Client: The target is the bacterial flagellar protein FlgN: MKSVRGEFVRKLGCLRLELQHLEESLRTNNLSGIEDQSRSIQDLLLDLVKQQRKLTRAEQLSLRPRFASLREDALHSLEVARRILDDSLEAMLVLVKSVQETSGYGRDAQGTSIMVDRKA

The starting nanobody, numbered sequentially along its chain, is: QVQLQESGGGSVQAGGSLRLSCVASGSTSSIQMTDWYRQAPGKQRELVAGITSNGYIYYGDFVKGRFTISRDNAKNTVYLQMDSLKPEDTAVYYCAAATRRGGLLRPNYWGHGTQVTVSS

A model of the two together, with the target as the first chain:
Amino acid sequence: MKSVRGEFVRKLGCLRLELQHLEESLRTNNLSGIEDQSRSIQDLLLDLVKQQRKLTRAEQLSLRPRFASLREDALHSLEVARRILDDSLEAMLVLVKSVQETSGYGRDAQGTSIMVDRKA
Amino acid sequence: QVQLQESGGGSVQAGGSLRLSCVASGSTSSIQMTDWYRQAPGKQRELVAGITSNGYIYYGDFVKGRFTISRDNAKNTVYLQMDSLKPEDTAVYYCAAATRRGGLLRPNYWGHGTQVTVSS
């Protein structure tokens, strides 16, 4: 029989590692890394939830500090991701506004550029 | 491709010590986790200890402070220091590595194993 606590602790290590890699991928705009690590994190989380039910109550209590630390790391990584997305949306909004301003035209229903009057 | 080579096994009297080494070669930068497993005759393979690429360390329940895992990144080597050895520690010890391609970071490269025999 495998040690349930040992295997669970190993999987927590896997998850901490992938969260660190996701944060680095987000900071460097490594799109393939973001995709791979997000998929790995989802799979690890599903497996961890399943394995948690196999732990004794004493084992669950002994792991509480590791869960709290992991939760903080995960929340930090999600906040980094949110900020990167917000910055990207702001940059796209500025670009769209600039294109509309220089062309003097908007788009009709068919996506064809048309001249629109720029008003404040 | 990753290759793993264990060394340091042998025979020792109860109460003695051994240090196992696992040298990795090939695509070593792809290694995310390195583990020691053991398998005694008639028993299932079990986790002894492991270390993540970011330095998180974990142990199997039976270790109880007697074993210590460590890593020398310059040598691509992971060590298992085994102290206060008991006859029940007699087993083949395997080094295993996990890369992202292994799914859930399960070990996907294995060494050939090194025999540890502890006499009473």

Consultant: The structures and changes in binding discussed here are predictions, not measurements.

Client: What happens with nanobody substitutions D35Y, Y58E and R100G? Asp35 and Tyr58 touch target Arg10, Asp35 through a salt bridge, while Arg100 pairs with target Glu18 and hydrogen-bonds to His21.

Consultant: A large predicted loss, with no reliable binding pose. Removing two salt bridges and an aromatic contact together probably costs too much. The starting sequence remains the working design.

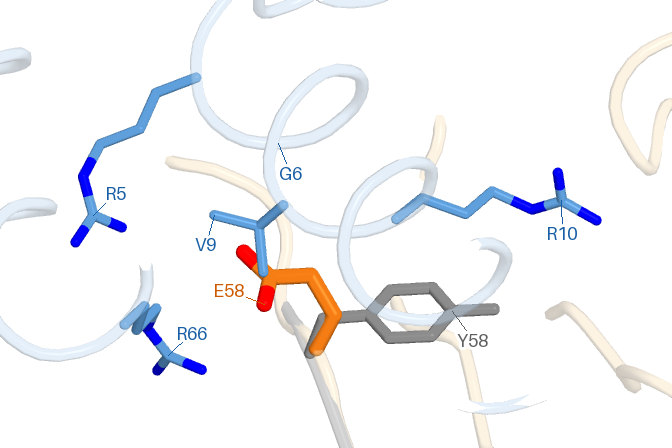
Y58E overlaid on the earlier pose near Val9 and Arg10, with the old side chain gray, the new orange and target residues blue. Each close-up shows one of several predicted models, with close polar atoms joined by dashes; a bond that most other predictions lack is treated as absent in the text.

Client: What about R100Y with P107Q? Arg100 holds target Glu18 and His21, and Pro107 rests against target Arg10.

Consultant: This pair is expected to enhance affinity and enters the working design. Tyr100 both packs against and hydrogen-bonds to Glu18 and His21, while Gln107 keeps Arg10 and hydrogen-bonds to target Lys2. Nanobody Arg45 gains backbone hydrogen bonds with target Met1 and Ser3. These additions apparently outweigh the salt bridges lost at positions 35 and 100.

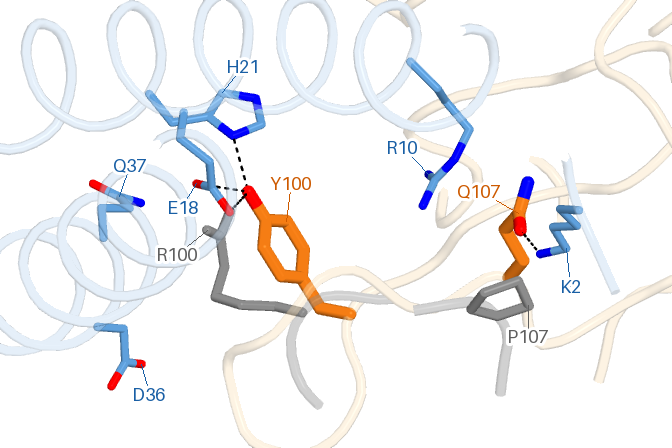
R100Y and P107Q with target Lys2, Arg10, Glu18 and His21.

Client: And L105N with Q107P? Leu105 lies against target Cys14 and Glu18, Gln107 against Lys2 and Arg10.

Consultant: That gives a predicted loss. The pose shifts, Asn105 hydrogen-bonds to target Arg10 and Asp47, and Pro107 only grazes Arg10. Nanobody Asp35 regains its salt bridge, but hydrogen bonds to target Met1, Lys2 and Glu7 disappear, which may matter more.

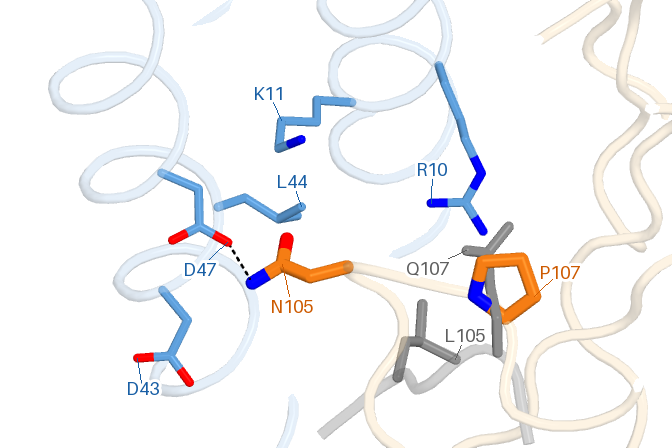
L105N and Q107P near target Arg10 and Asp47, with the old binder overlaid on the new pose.

Client: How do Q32T and Y58W fare? Gln32 brushes target Leu17 and His21, and Tyr58 covers Val9, Arg10 and Gly13.

Consultant: They are expected to reduce affinity sharply, and no convincing complex emerges. Tryptophan may be too bulky against this helix, though its effect isn't isolated.

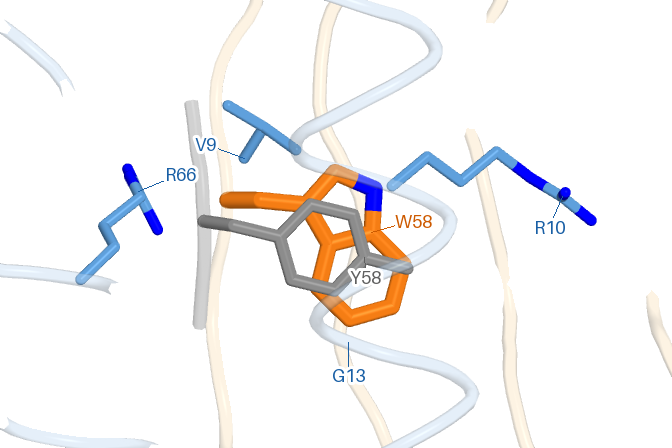
Y58W with target Val9, Arg10 and Gly13.

Client: What of N54I, Y100W and L105V? Asn54 touches target Leu17 and hydrogen-bonds to Gln20, Tyr100 holds Glu18 and His21, and Leu105 meets Cys14 and Glu18.

Consultant: The predicted loss is large, leaving the pose uncertain. Isoleucine's side chain cannot hydrogen-bond, tryptophan lacks the hydroxyl and valine is shorter, so any could contribute.

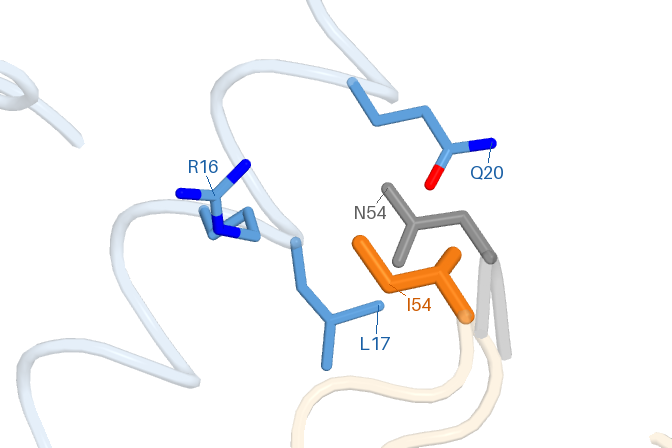
N54I beside target Arg16, Leu17 and Gln20.

Client: And Q32E, L104Y and L105H? On the target, Gln32 skims Leu17 and His21, Leu104 touches Ser40, and Leu105 contacts Cys14 and Glu18.

Consultant: This variant is expected to reduce affinity. Tyr104 reaches target Asp43, Leu44 and Asp47, but His105 has no lasting contact. Glu32 brings a like charge near Glu18, which trades nanobody Tyr100 for a salt bridge with nanobody Arg106. Disruption around Glu18 is a plausible cause.

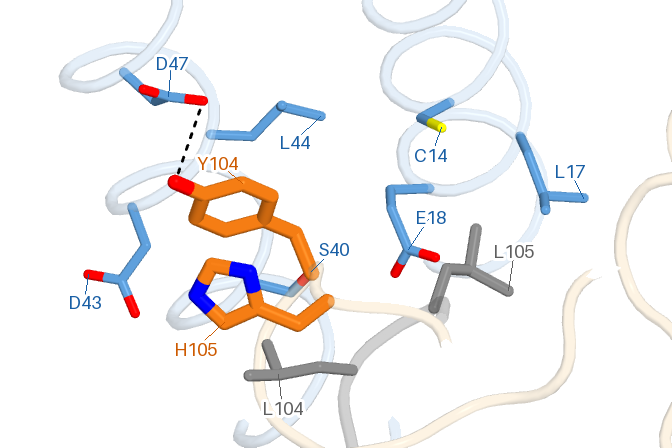
L104Y and L105H with target Cys14, Glu18, Ser40 and Asp43.

Client: What about S53H, Y100F and Q107L? Ser53 lightly contacts target Leu17 and His21, Tyr100 hydrogen-bonds to Glu18 and His21, and Gln107 to Lys2.

Consultant: A steep predicted loss, without a dependable pose. Phenylalanine and leucine lack the polar groups they replace, so lost hydrogen bonds are a likely factor.

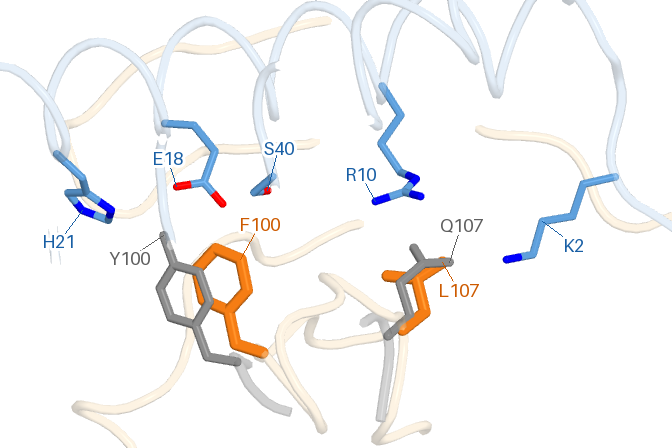
Y100F and Q107L overlaid on the earlier pose near target Lys2, Arg10, Glu18 and His21.

Client: And D35N, Y59H and Y100R? Asp35 touches target Arg10, Tyr59 has a backbone hydrogen bond with target Arg66, and Tyr100 engages Glu18 and His21.

Consultant: Together they bring a predicted loss. Asn35 keeps Arg10 and Arg100 recovers its original bonds, but His59 merely brushes target Val9, and nanobody Gln107 loses its bond to target Lys2. The restored salt bridge seemingly cannot cover the missing packing and hydrogen bonds.

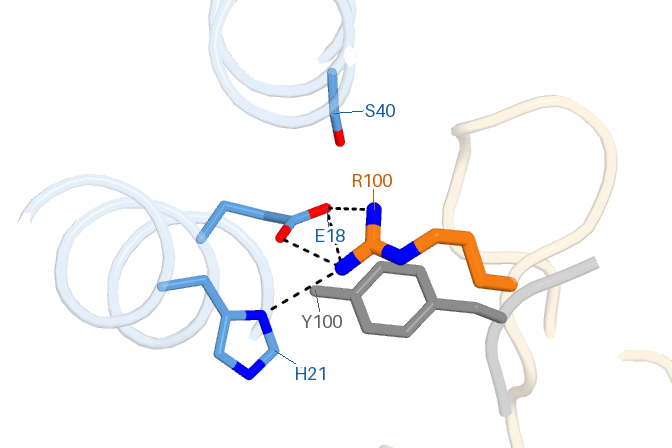
Y100R with target Glu18 and His21.

Client: How about Y59W and L104F, where the old residues contact target Arg66 and Ser40, respectively?

Consultant: Predicted affinity is essentially unchanged, so the working design stands. Trp59 retains the backbone bond, and Phe104 spreads over target Arg39, Ser40 and Asp43. Extra hydrophobic contact with this polar patch apparently adds little.

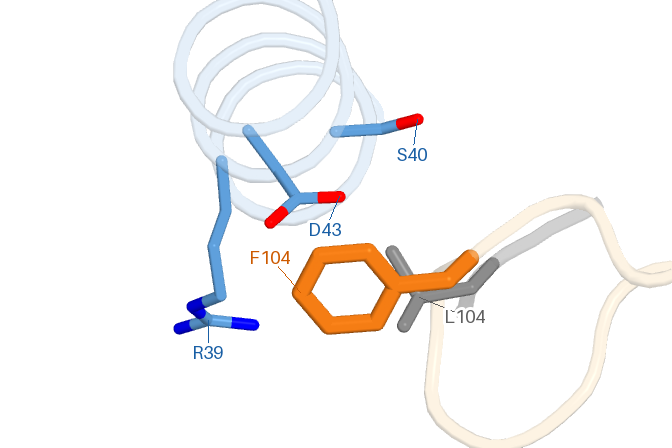
L104F with target Arg39, Ser40 and Asp43.

Client: What do Y59A and Y100F do? Those tyrosines bond to target Arg66 and to Glu18 and His21, respectively.

Consultant: They are expected to reduce affinity greatly, and the nanobody cannot be placed reliably. Phenylalanine lacks only tyrosine's hydroxyl, suggesting that group matters, although Ala59 may share responsibility.

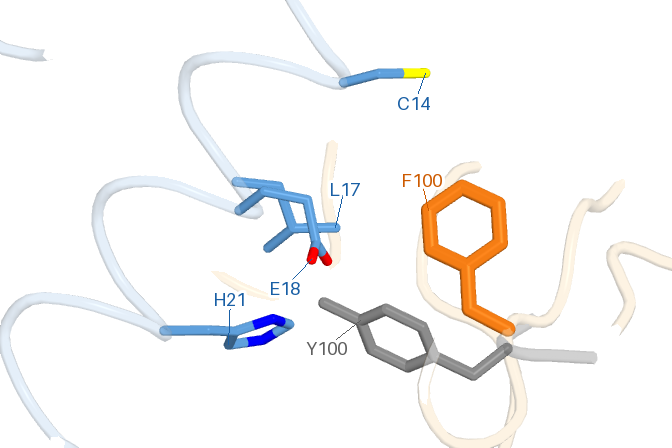
Y100F with target Cys14, Leu17, Glu18 and His21.

Client: And S53E, N54T and L105I? Ser53 grazes target Leu17 and His21, Asn54 meets Leu17 and Gln20, and Leu105 touches Cys14 and Glu18.

Consultant: A predicted gain, and all three join the working design. Glu53 hydrogen-bonds to His21, Thr54 preserves the Gln20 bond, and Ile105 adds Leu17 to its contacts. The set probably helps by adding polar and hydrophobic contacts while keeping existing ones.

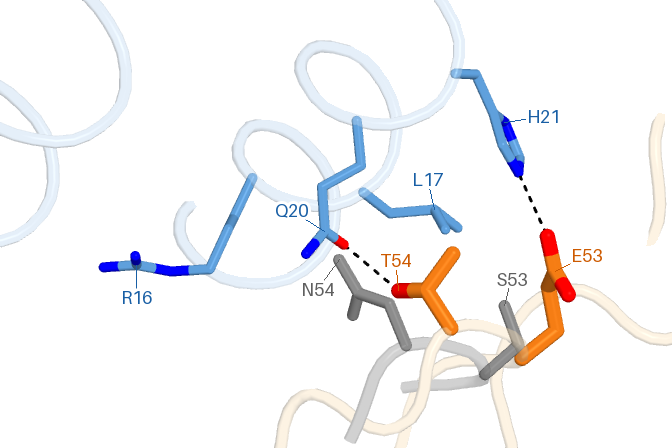
S53E and N54T with target Leu17, Gln20 and His21.

Client: What about T52P and Y56L? Thr52 sits against target Leu17, and Tyr56 against Gly13 and Arg16.

Consultant: The result is a large predicted loss with no trustworthy pose. Proline may distort CDR2, and leucine may fit less well than a flat ring over glycine.

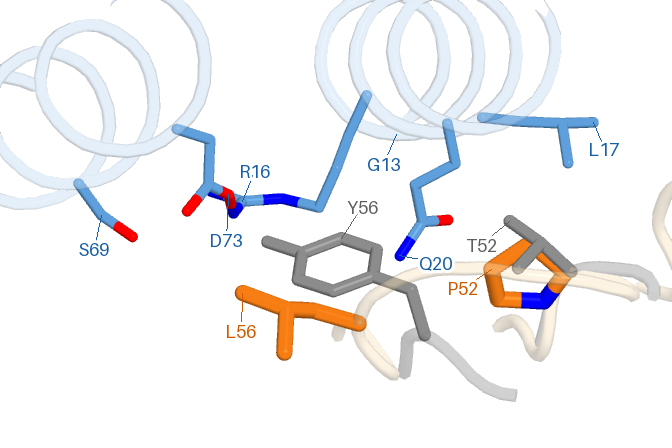
T52P and Y56L overlaid on the earlier pose near target Gly13, Arg16 and Leu17.

Client: And D35S, Y56R and Y58R? Asp35 touches target Arg10, while the tyrosines cover Val9, Arg10, Gly13 and Arg16.

Consultant: This combination is expected to reduce affinity severely, leaving the pose unresolved. Adding two positive charges and removing a negative one near target arginines likely causes repulsion.

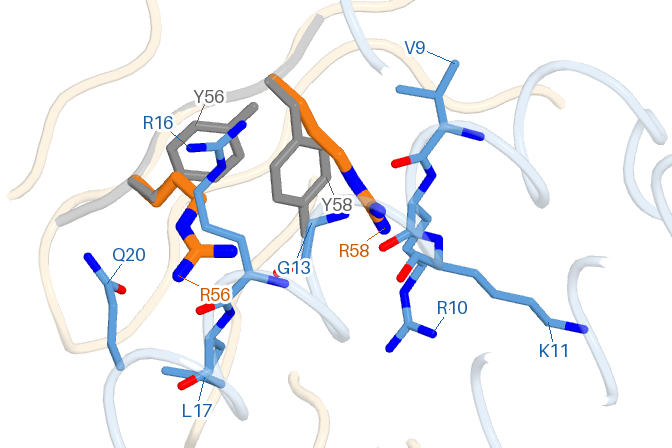
Y56R and Y58R overlaid on the earlier pose near target Arg10, Gly13 and Arg16.

Client: How do T52R and Y100W fare? Thr52 contacts target Leu17, and Tyr100 contacts Glu18 and His21.

Consultant: The predicted loss is again large, with no clear binding mode. Both replacements are bigger and may crowd the helix.

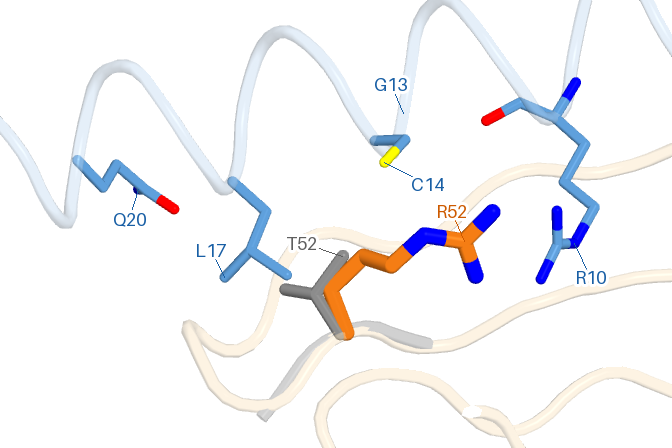
T52R overlaid on the earlier pose near target Gly13, Cys14 and Leu17.

Client: What of M33E and Y100T? Met33 lies on target Cys14 and Leu17, and Tyr100 on Glu18 and His21.

Consultant: A heavy predicted loss, and no credible pose. Glutamate would put charge on a hydrophobic patch, and threonine is probably too short to replace tyrosine.

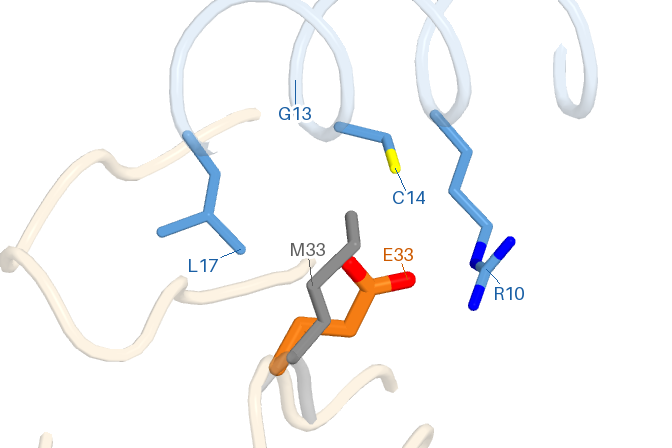
M33E overlaid on the earlier pose near target Cys14 and Leu17.

Client: And Y56F, Y58H and Y100E? These tyrosines line the target helix from Val9 to His21.

Consultant: They are expected to reduce affinity markedly, with no reliable placement. Glu100 could repel target Glu18, so the milder ring changes cannot be judged separately.

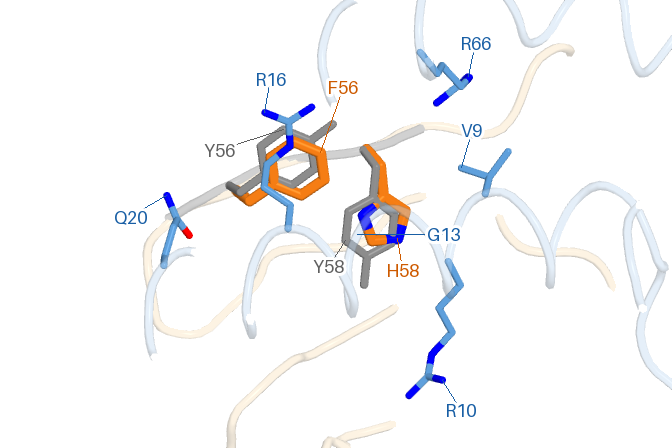
Y56F and Y58H overlaid on the earlier pose near target Val9, Arg10, Gly13 and Arg16.

Client: What about Y58L and Y100L? Tyr58 covers target Val9, Arg10 and Gly13, and Tyr100 holds Glu18 and His21.

Consultant: Another large predicted loss without a settled pose. Hydrophobicity alone seems insufficient at one or both positions.

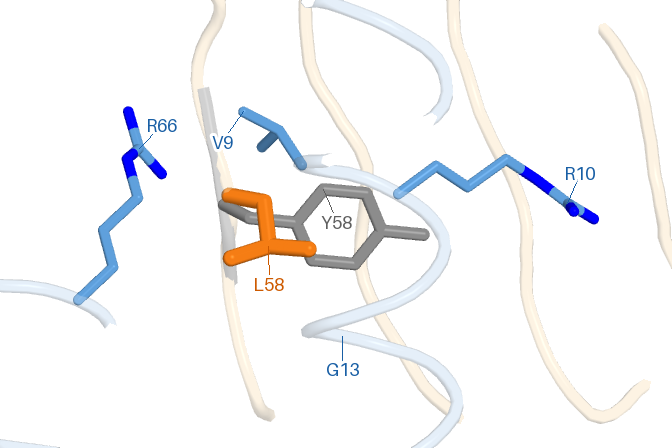
Y58L overlaid on the earlier pose near target Val9, Arg10 and Gly13.

Client: And I57T with N108G? Neither Ile57 nor Asn108 consistently touches the target.

Consultant: The pair is expected to enhance affinity and joins the working design. Neither new residue makes a stable contact either, so the contacts don't explain this result.

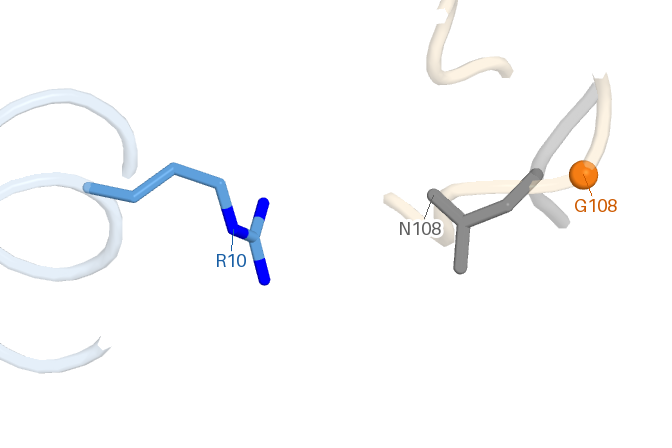
N108G with target Arg10.

Client: Which design is best overall?

Consultant: The one carrying S53E, N54T, I57T, R100Y, L105I, P107Q and N108G, with a confidently modelled interface and a large predicted gain over the start.

Its sequence is: QVQLQESGGGSVQAGGSLRLSCVASGSTSSIQMTDWYRQAPGKQRELVAGITETGYTYYGDFVKGRFTISRDNAKNTVYLQMDSLKPEDTAVYYCAAATYRGGLIRQGYWGHGTQVTVSS

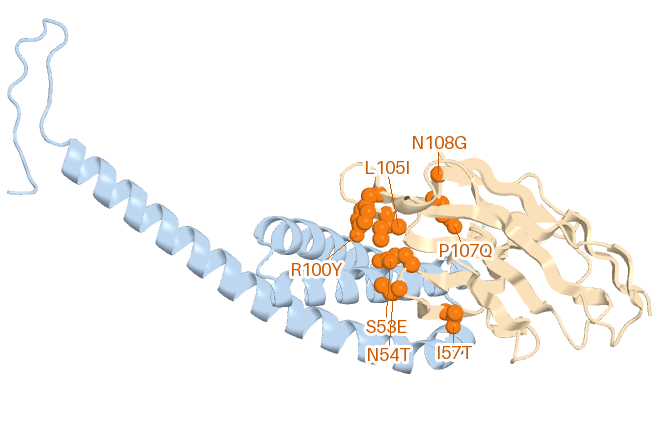
The final complex, with the target pale blue, the nanobody pale orange and side chains differing from the start as orange spheres.

Client: So what does FlgN want from a binder?

Consultant: The predictions favor nanobody tyrosines along the target helix: 56 and 58 around Gly13 and the neighboring arginines, and 100 offering a ring and hydroxyl to Glu18 and His21. Every variant replacing one shows a predicted loss, though always alongside other substitutions.

They also favor hydrophobic Met33 and Ile105 over target Cys14 and Leu17, a compact Thr52, and hydrogen-bonding side chains at 53 and 54 for target His21 and Gln20. Nanobody Gln107, Tyr37 and the Arg45 backbone hold the target's amino-terminal stretch. Positions 59 and 104 appear to tolerate tryptophan and phenylalanine, respectively.

The predictions argue against positive charge near target Arg10 and Arg16, negative charge beside target Glu18, polar residues at nanobody positions 33 and 105, and extra bulk at 52, 58 or 100. They also disfavor gaining a salt bridge at the expense of packing and hydrogen bonds.